Mutations in a minibinder against a bacterial DUF3846 domain-containing protein

Target sequence: MAAETKRLGLIELTGKHLLEGLSRMKAFLIDPAARTVTAYNFYGHQDDIAKAIECSDVHSIRVTSNETLYVDDNGLFNDEKLDHPWELVGYDSPLVGKALLLGCDAAGDIVPSNYERIKEMVFWRTEAEASVMFSWR

Starting binder sequence: MRIRLRTDDEALAAISRFAADERRRRASRAAVRRFLRLARKNELVSIEADIDGKRITIAVVARNGNRRRLVLRVAEGGRLVVSVQRVRRED

Computed backbone of the complex, before any changes:
């Protein structure tokens, strides 16, 4: 990951012509506060995923052989994100914060996703359930 | 079994012993790896373990004074789950 992102740093220096050259990638954004899973035009490199989902550290979950979900790795330690927990089918631990679904190729590079079934794999928890899940009060 | 562990090393050894159970390790490897990663990334202030055969609870304090108990527990169906609980000052 780090070695490949060094090469892409040059692209960031040339401005909006390279953004157009990078093309938008169709992704899916999971927004727990809004309770939505929506098609999302992702612009950027793998390093920009953290900005898109508003976290400092990203963790990846393989959803299928071709689809990777990027989640907030440290979100459970952010009080503001604990009010909107959600679950992913097949994943055992609660998730919080935004997440981004992208495709992945055989080399591990991010590619666009058309995996609409992600909309059926997300389950929202209520604030009352969150209070039980995370509170000692 | 209710055990209060006093050091990070004792807690990690208890978690490792629990995870080394063949059945639990096979079913729960991802959860244990995530638990250990989160424990390393956040400043650990105190460790408590409540081992009653099915779960371990470890207290971890996040940076900026926000207290959390990082929990590794057995969910319905026997899989391990990573979660957090807020720690009251007197917990």
């Amino acid at each position: 990951m780090a070695a490949e992102t060094k090469r892409l740093g040059l692209i960031e220096l040339t401005g909006k012509h390279l953004l157009e050259g990078l093309s938008r990638m169709k992704a899916f954004l999971i927004d727990p506060a809004a309770r939505t899973v929506t098609a999302y035009n992702f612009y950027g490199h793998q390093d920009d995923i953290a900005k898109a989902i508003e976290c400092s550290d990203v963790h990846s979950i393989r959803v299928t052989s071709n689809e990777t979900l990027y989640v907030d790795d440290n979100g459970l330690f952010n009080d503001e994100k604990l009010d909107h927990p959600w679950e992913l089918v097949g994943y055992d631990s609660p998730l919080v914060g935004k997440a981004l679904l992208l495709g992945c190729d055989a080399a591990g590079d991010i590619v666009p996703s058309n995996y609409e079934r992600i909309k059926e794999m997300v389950f929202w928890r209520t604030e009352a359930e969150a209070s039980v899940m995370f509170s000692w009060r | 079994m209710r055990i209060r562990l006093r050091t990070d090393d004792e807690a990690l050894a208890a978690i490792s012993r629990f995870a080394a159970d063949e059945r639990r390790r096979r079913a729960s490897r991802a959860a244990v790896r995530r638990f250990l990663r989160l424990a390393r990334k956040n400043e650990l202030v105190s460790i408590e373990a409540d081992i009653d055969g099915k779960r371990i609870t470890i207290a971890v304090v996040a940076r900026n004074g926000n207290r959390r108990r990082l929990v590794l527990r057995v969910a319905e169906g026997g899989r391990l789950v990573v979660s957090v609980q807020r720690v009251r000052r007197e917990d």

All structures and changes in binding described here were computed, not measured.

The first mutant, R69W, replaced an arginine in binder strand 4 that lay against target W136. It was expected to enhance affinity greatly and became the incumbent. The tryptophan rested on target R137 and hydrogen-bonded to its backbone, while binder T57 also gained a hydrogen bond to R137. Removing a positive charge near that arginine and offering it an aromatic surface may both have helped.

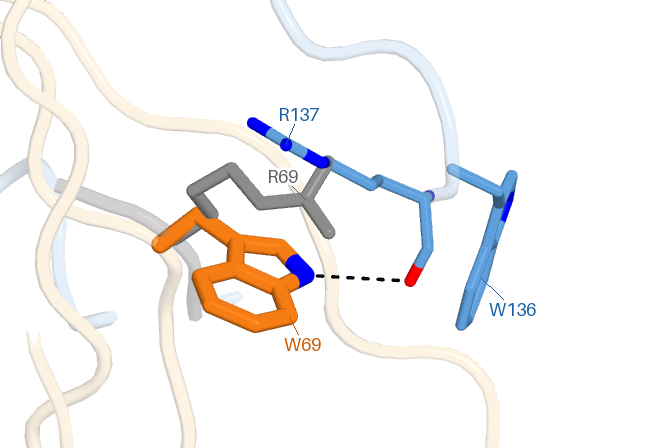
R69W beside target W136 and R137, with the old side chain gray, the new one orange and target residues blue. Here and below, any dashes link polar atoms that lie close in one sampled model; a bond that most other predictions lack is treated as absent in the text.

S83N changed a serine in binder strand 5 that touched target P94. A large reduction in affinity was predicted, and the mutant was discarded. It could not be placed reliably on the target, perhaps because the larger side chain did not fit this binding arrangement.

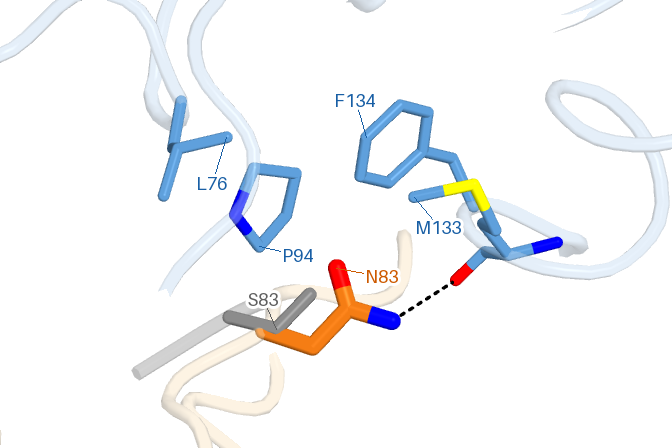
S83N with target L76, P94, M133 and F134.

In binder strand 3, T57I altered the threonine that touched and hydrogen-bonded to target R137. This was expected to reduce affinity sharply. Isoleucine made no lasting target contact, and binder A62, N64 and N66 lost their contacts with target F77. The missing hydroxyl probably mattered, since isoleucine cannot replace its hydrogen bond.

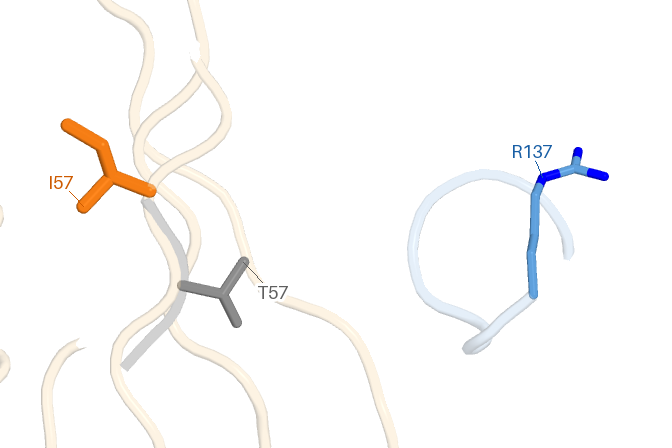
T57I with target R137.

A62L/S83N/Q85E combined mutations in binder strands 3 and 5. A62 had touched target F77, S83 had touched P94, and Q85 had lain against R137 while hydrogen-bonding to S135. The mutant was expected to enhance affinity and became the incumbent. The binder shifted, with L62 against target F77, N83 touching M133 and hydrogen-bonding to its backbone, and E85 forming a salt bridge with R137. Binder R34 gained a salt bridge with target D73. The shift may have accommodated the asparagine that had fared poorly alone, but no single mutation could be credited.

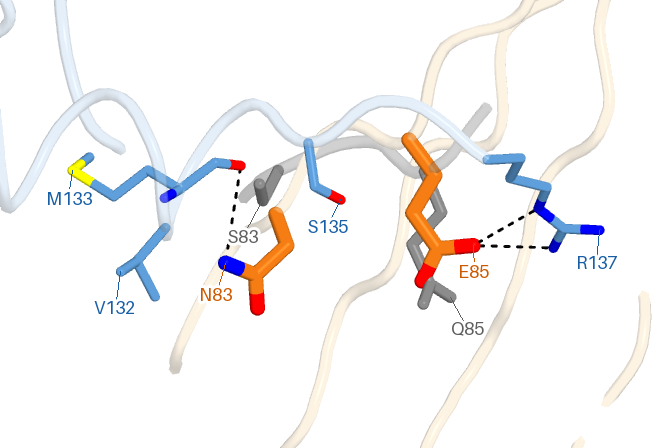
S83N and Q85E with target V132, M133, S135 and R137, the earlier binder overlaid on the new pose.

A31I enlarged an alanine in binder helix 2 that only grazed target S93. Predicted affinity fell, so the incumbent stood. The isoleucine reached target D92 and S93, but binder R34 lost contact with target H59, F35 with L76, and V84 its backbone pairing with S135. The added bulk may have disturbed more than it contributed.

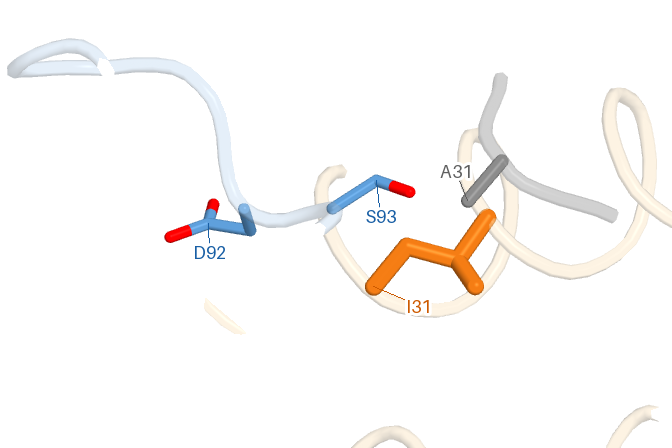
A31I with target D92 and S93.

E90A removed a charge from the binder's terminal loop, where the glutamate had no persistent target contact. Affinity was expected to stay about the same, and the mutation was not kept. Alanine was equally uninvolved, consistent with a position outside the interface.

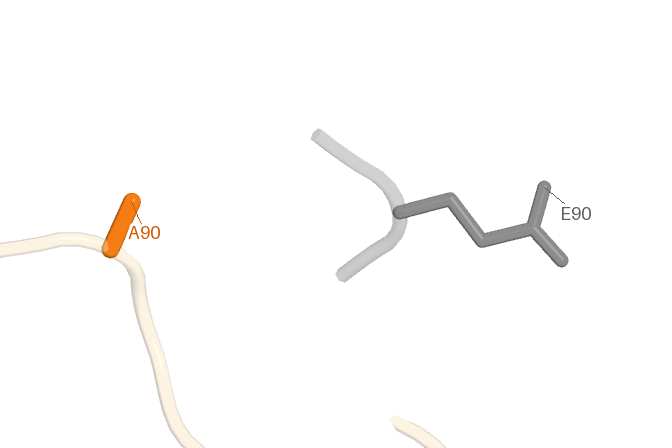
E90A, with the earlier binder overlaid on the new pose and no target residue near enough to draw.

L38R/L70F changed two binder leucines that met target F77, one in helix 2 and one in strand 4; L38 also touched target D73. The pair was expected to reduce affinity severely, and no dependable complex emerged. A charge or a bulkier ring could each have disrupted the hydrophobic cluster around F77, but their effects were not separated.

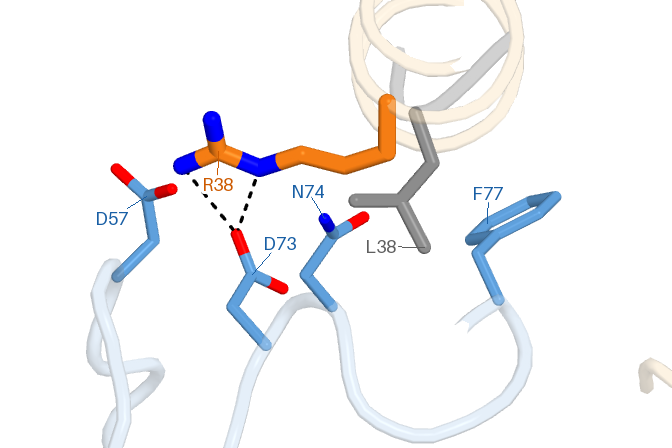
L38R with target D57, D73, N74 and F77.

N83D replaced the binder asparagine that touched target M133 and hydrogen-bonded to its backbone. The prediction was a steep loss of affinity, with the binding arrangement left uncertain. Aspartate is similar in size but cannot donate a side-chain hydrogen bond, and its charge may have been unwelcome near a backbone carbonyl.

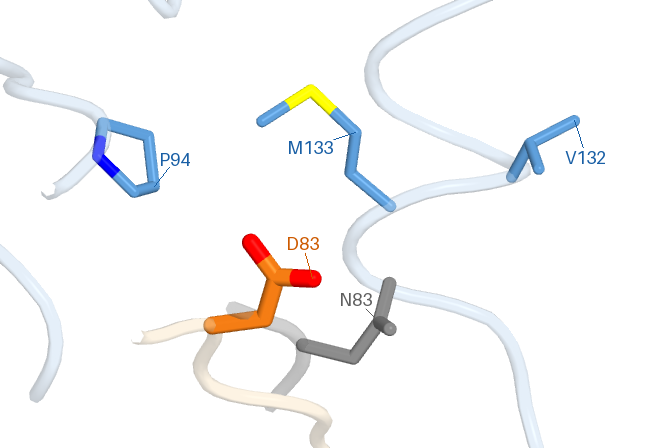
N83D with target P94, V132 and M133.

E85S/R86Y/V87L altered consecutive residues of binder strand 5. E85 had formed a salt bridge with target R137, and V87 had brushed W136. R86 had formed a salt bridge with target D79, lain against L82, F134 and W136, and hydrogen-bonded to the backbone of F134, S135 and R137. The mutant was expected to reduce affinity greatly and had no well-defined position on the target. Losing the charges at 85 and 86 was a plausible cause, though no mutation was tested alone.

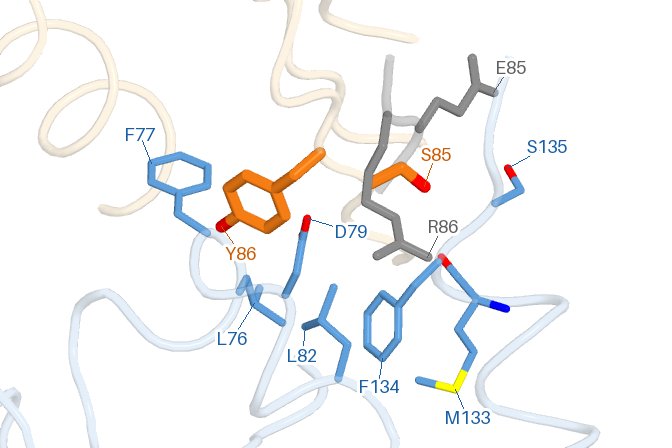
R86Y and E85S with target L76, F77, D79, L82, M133, F134 and S135, the mutant overlaid on the earlier pose.

N83I put a hydrophobic residue in place of the binder asparagine bonded to target M133. Much lower affinity was expected, and the complex could not be modelled with confidence. Isoleucine offers no side-chain hydrogen bond, which may have outweighed any nonpolar contact with the methionine.

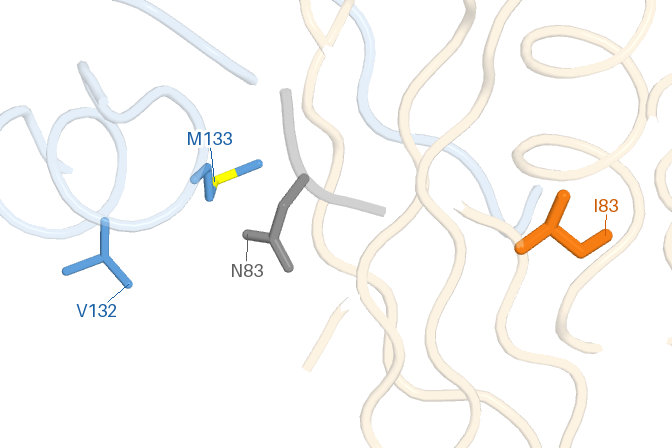
N83I with target V132 and M133, the mutant overlaid on the earlier pose.

N83V substituted a smaller branched residue at the same site beside target M133. It too was expected to reduce affinity markedly and gave no reliable placement. Together with aspartate and isoleucine, this suggested that the shifted arrangement favored a neutral hydrogen-bond donor here, and that size alone was not the issue.

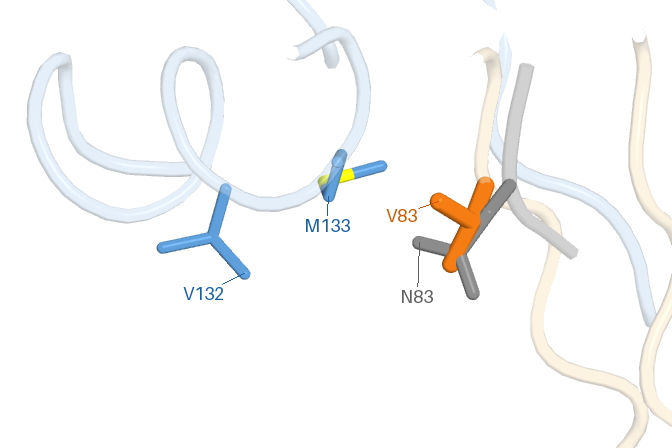
N83V with target V132 and M133.

L38R/W69R/E85Q changed the binder leucine against target D73 and F77 and restored the starting residues at 69 and 85, where tryptophan had touched target R137 and glutamate had formed a salt bridge with it. Predicted affinity dropped far below the incumbent's, and the mode of binding was unclear. Contacts around both F77 and R137 may have suffered, so L38R again could not be blamed alone.

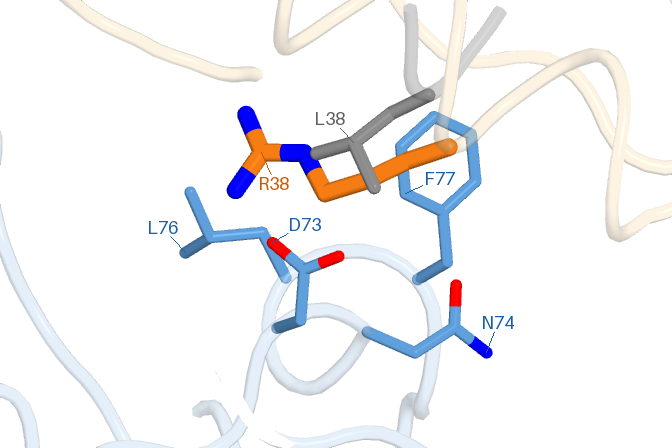
L38R with target D73, N74, L76 and F77.

R68W replaced an arginine in binder strand 4 that rested on target F77 and formed a salt bridge with D79. This was expected to reduce affinity substantially, and no trustworthy complex was obtained. Arginine can lie along an aromatic ring while pairing with a carboxylate, whereas tryptophan lacks the charge and may have been too bulky.

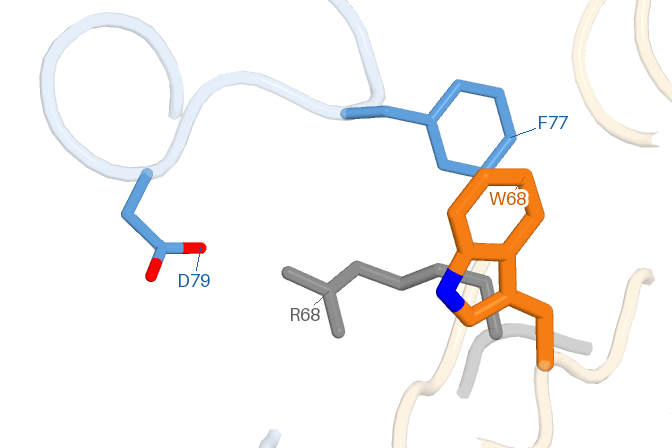
R68W with target F77 and D79.

R34Y/R88I removed two binder arginines. R34, in helix 2, had touched target H59 and engaged D73 through a salt bridge and a hydrogen bond to its backbone; R88, in the terminal loop, had lain against target W136. A large fall in affinity was expected, and the binder's position was unresolved. Loss of the charge facing D73 seemed the likelier cause, although neither mutation was isolated.

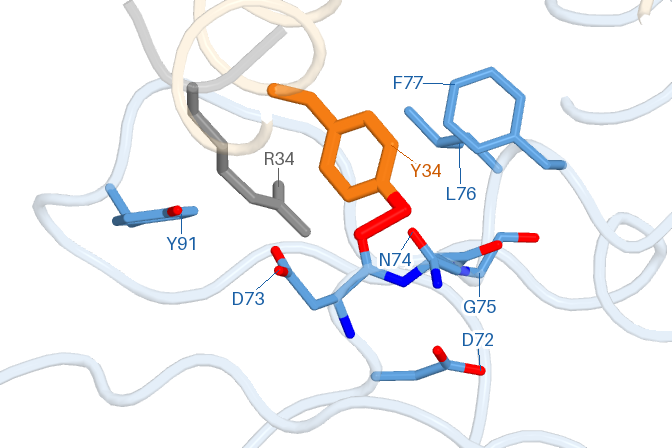
R34Y with target D72, D73, N74, G75, L76, F77 and Y91.

A31I/V87F enlarged two binder residues that had only grazed the target, at S93 and W136 respectively. The pair was expected to enhance affinity and became the incumbent. I31 lay against target Y91, D92 and S93, and F87 against R137, while binder N83 no longer nestled against M133. Because A31I alone had been unfavorable in the same background, adding V87F made the difference, possibly by giving R137 an aromatic face. Whether I31 helped in this combination remained unknown.

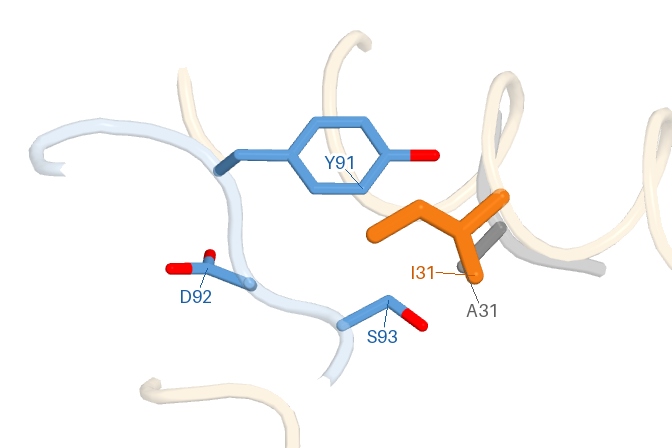
A31I with target Y91, D92 and S93.

I31E/F87Y/R88V changed the binder residues touching target Y91 to S93, R137 and W136, respectively. It was expected to reduce affinity and was not kept. E31 touched target Y91 and hydrogen-bonded to Y91 and S93, while Y87 and V88 retained their predecessors' partners. A negative charge near target D92 may have been costly, but the contacts did not clearly explain the result.

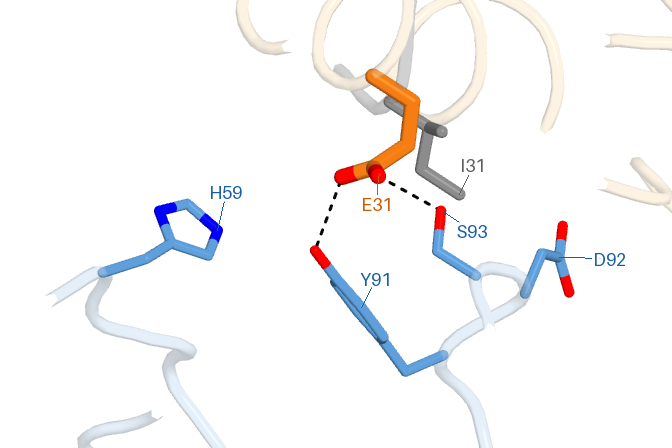
I31E with target H59, Y91, D92 and S93.

The best design was therefore A31I/A62L/R69W/S83N/Q85E/V87F, which had a confidently modelled interface and was expected to bind far more tightly than the starting binder.

Final binder sequence: MRIRLRTDDEALAAISRFAADERRRRASRAIVRRFLRLARKNELVSIEADIDGKRITIAVVLRNGNRRWLVLRVAEGGRLVVNVERFRRED

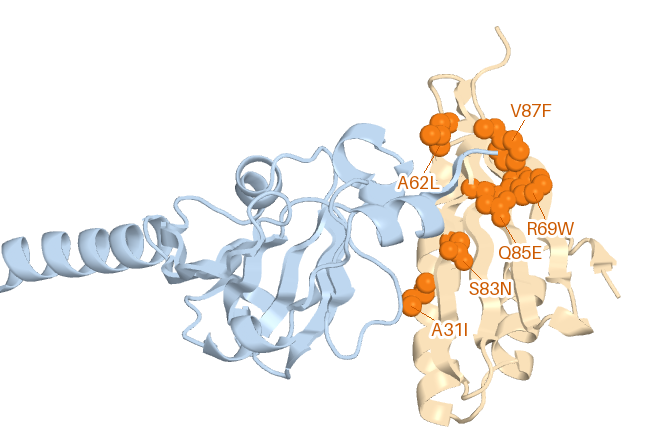
The final complex, with the target pale blue, the binder pale orange and side chains that differ from the start as orange spheres.

Overall, the predictions favored a binder whose strand 5 paired, through the backbone of V84 and R86, with target M133 to R137. Nonpolar binder residues F35, L38, V60, L62, L70 and V84 covered target L76 and F77, and I31, L80 and V82 met the target loop from Y91 to P94. Positive side chains suited the acidic sites, with binder R34, R37 and K41 facing target D73, and R68 and R86 facing D79. Near target R137, the favored binder residues were T57, an acidic residue at 85, and aromatics at 69 and 87. N83 was preferred to aspartate, isoleucine or valine, but was beneficial only as part of a combination; neither it nor W69 made a prominent contact in the final model. The predictions argued against removing the arginines facing the target's aspartates, adding charge or bulk to the leucines around F77, or making binder position 57 or 83 hydrophobic.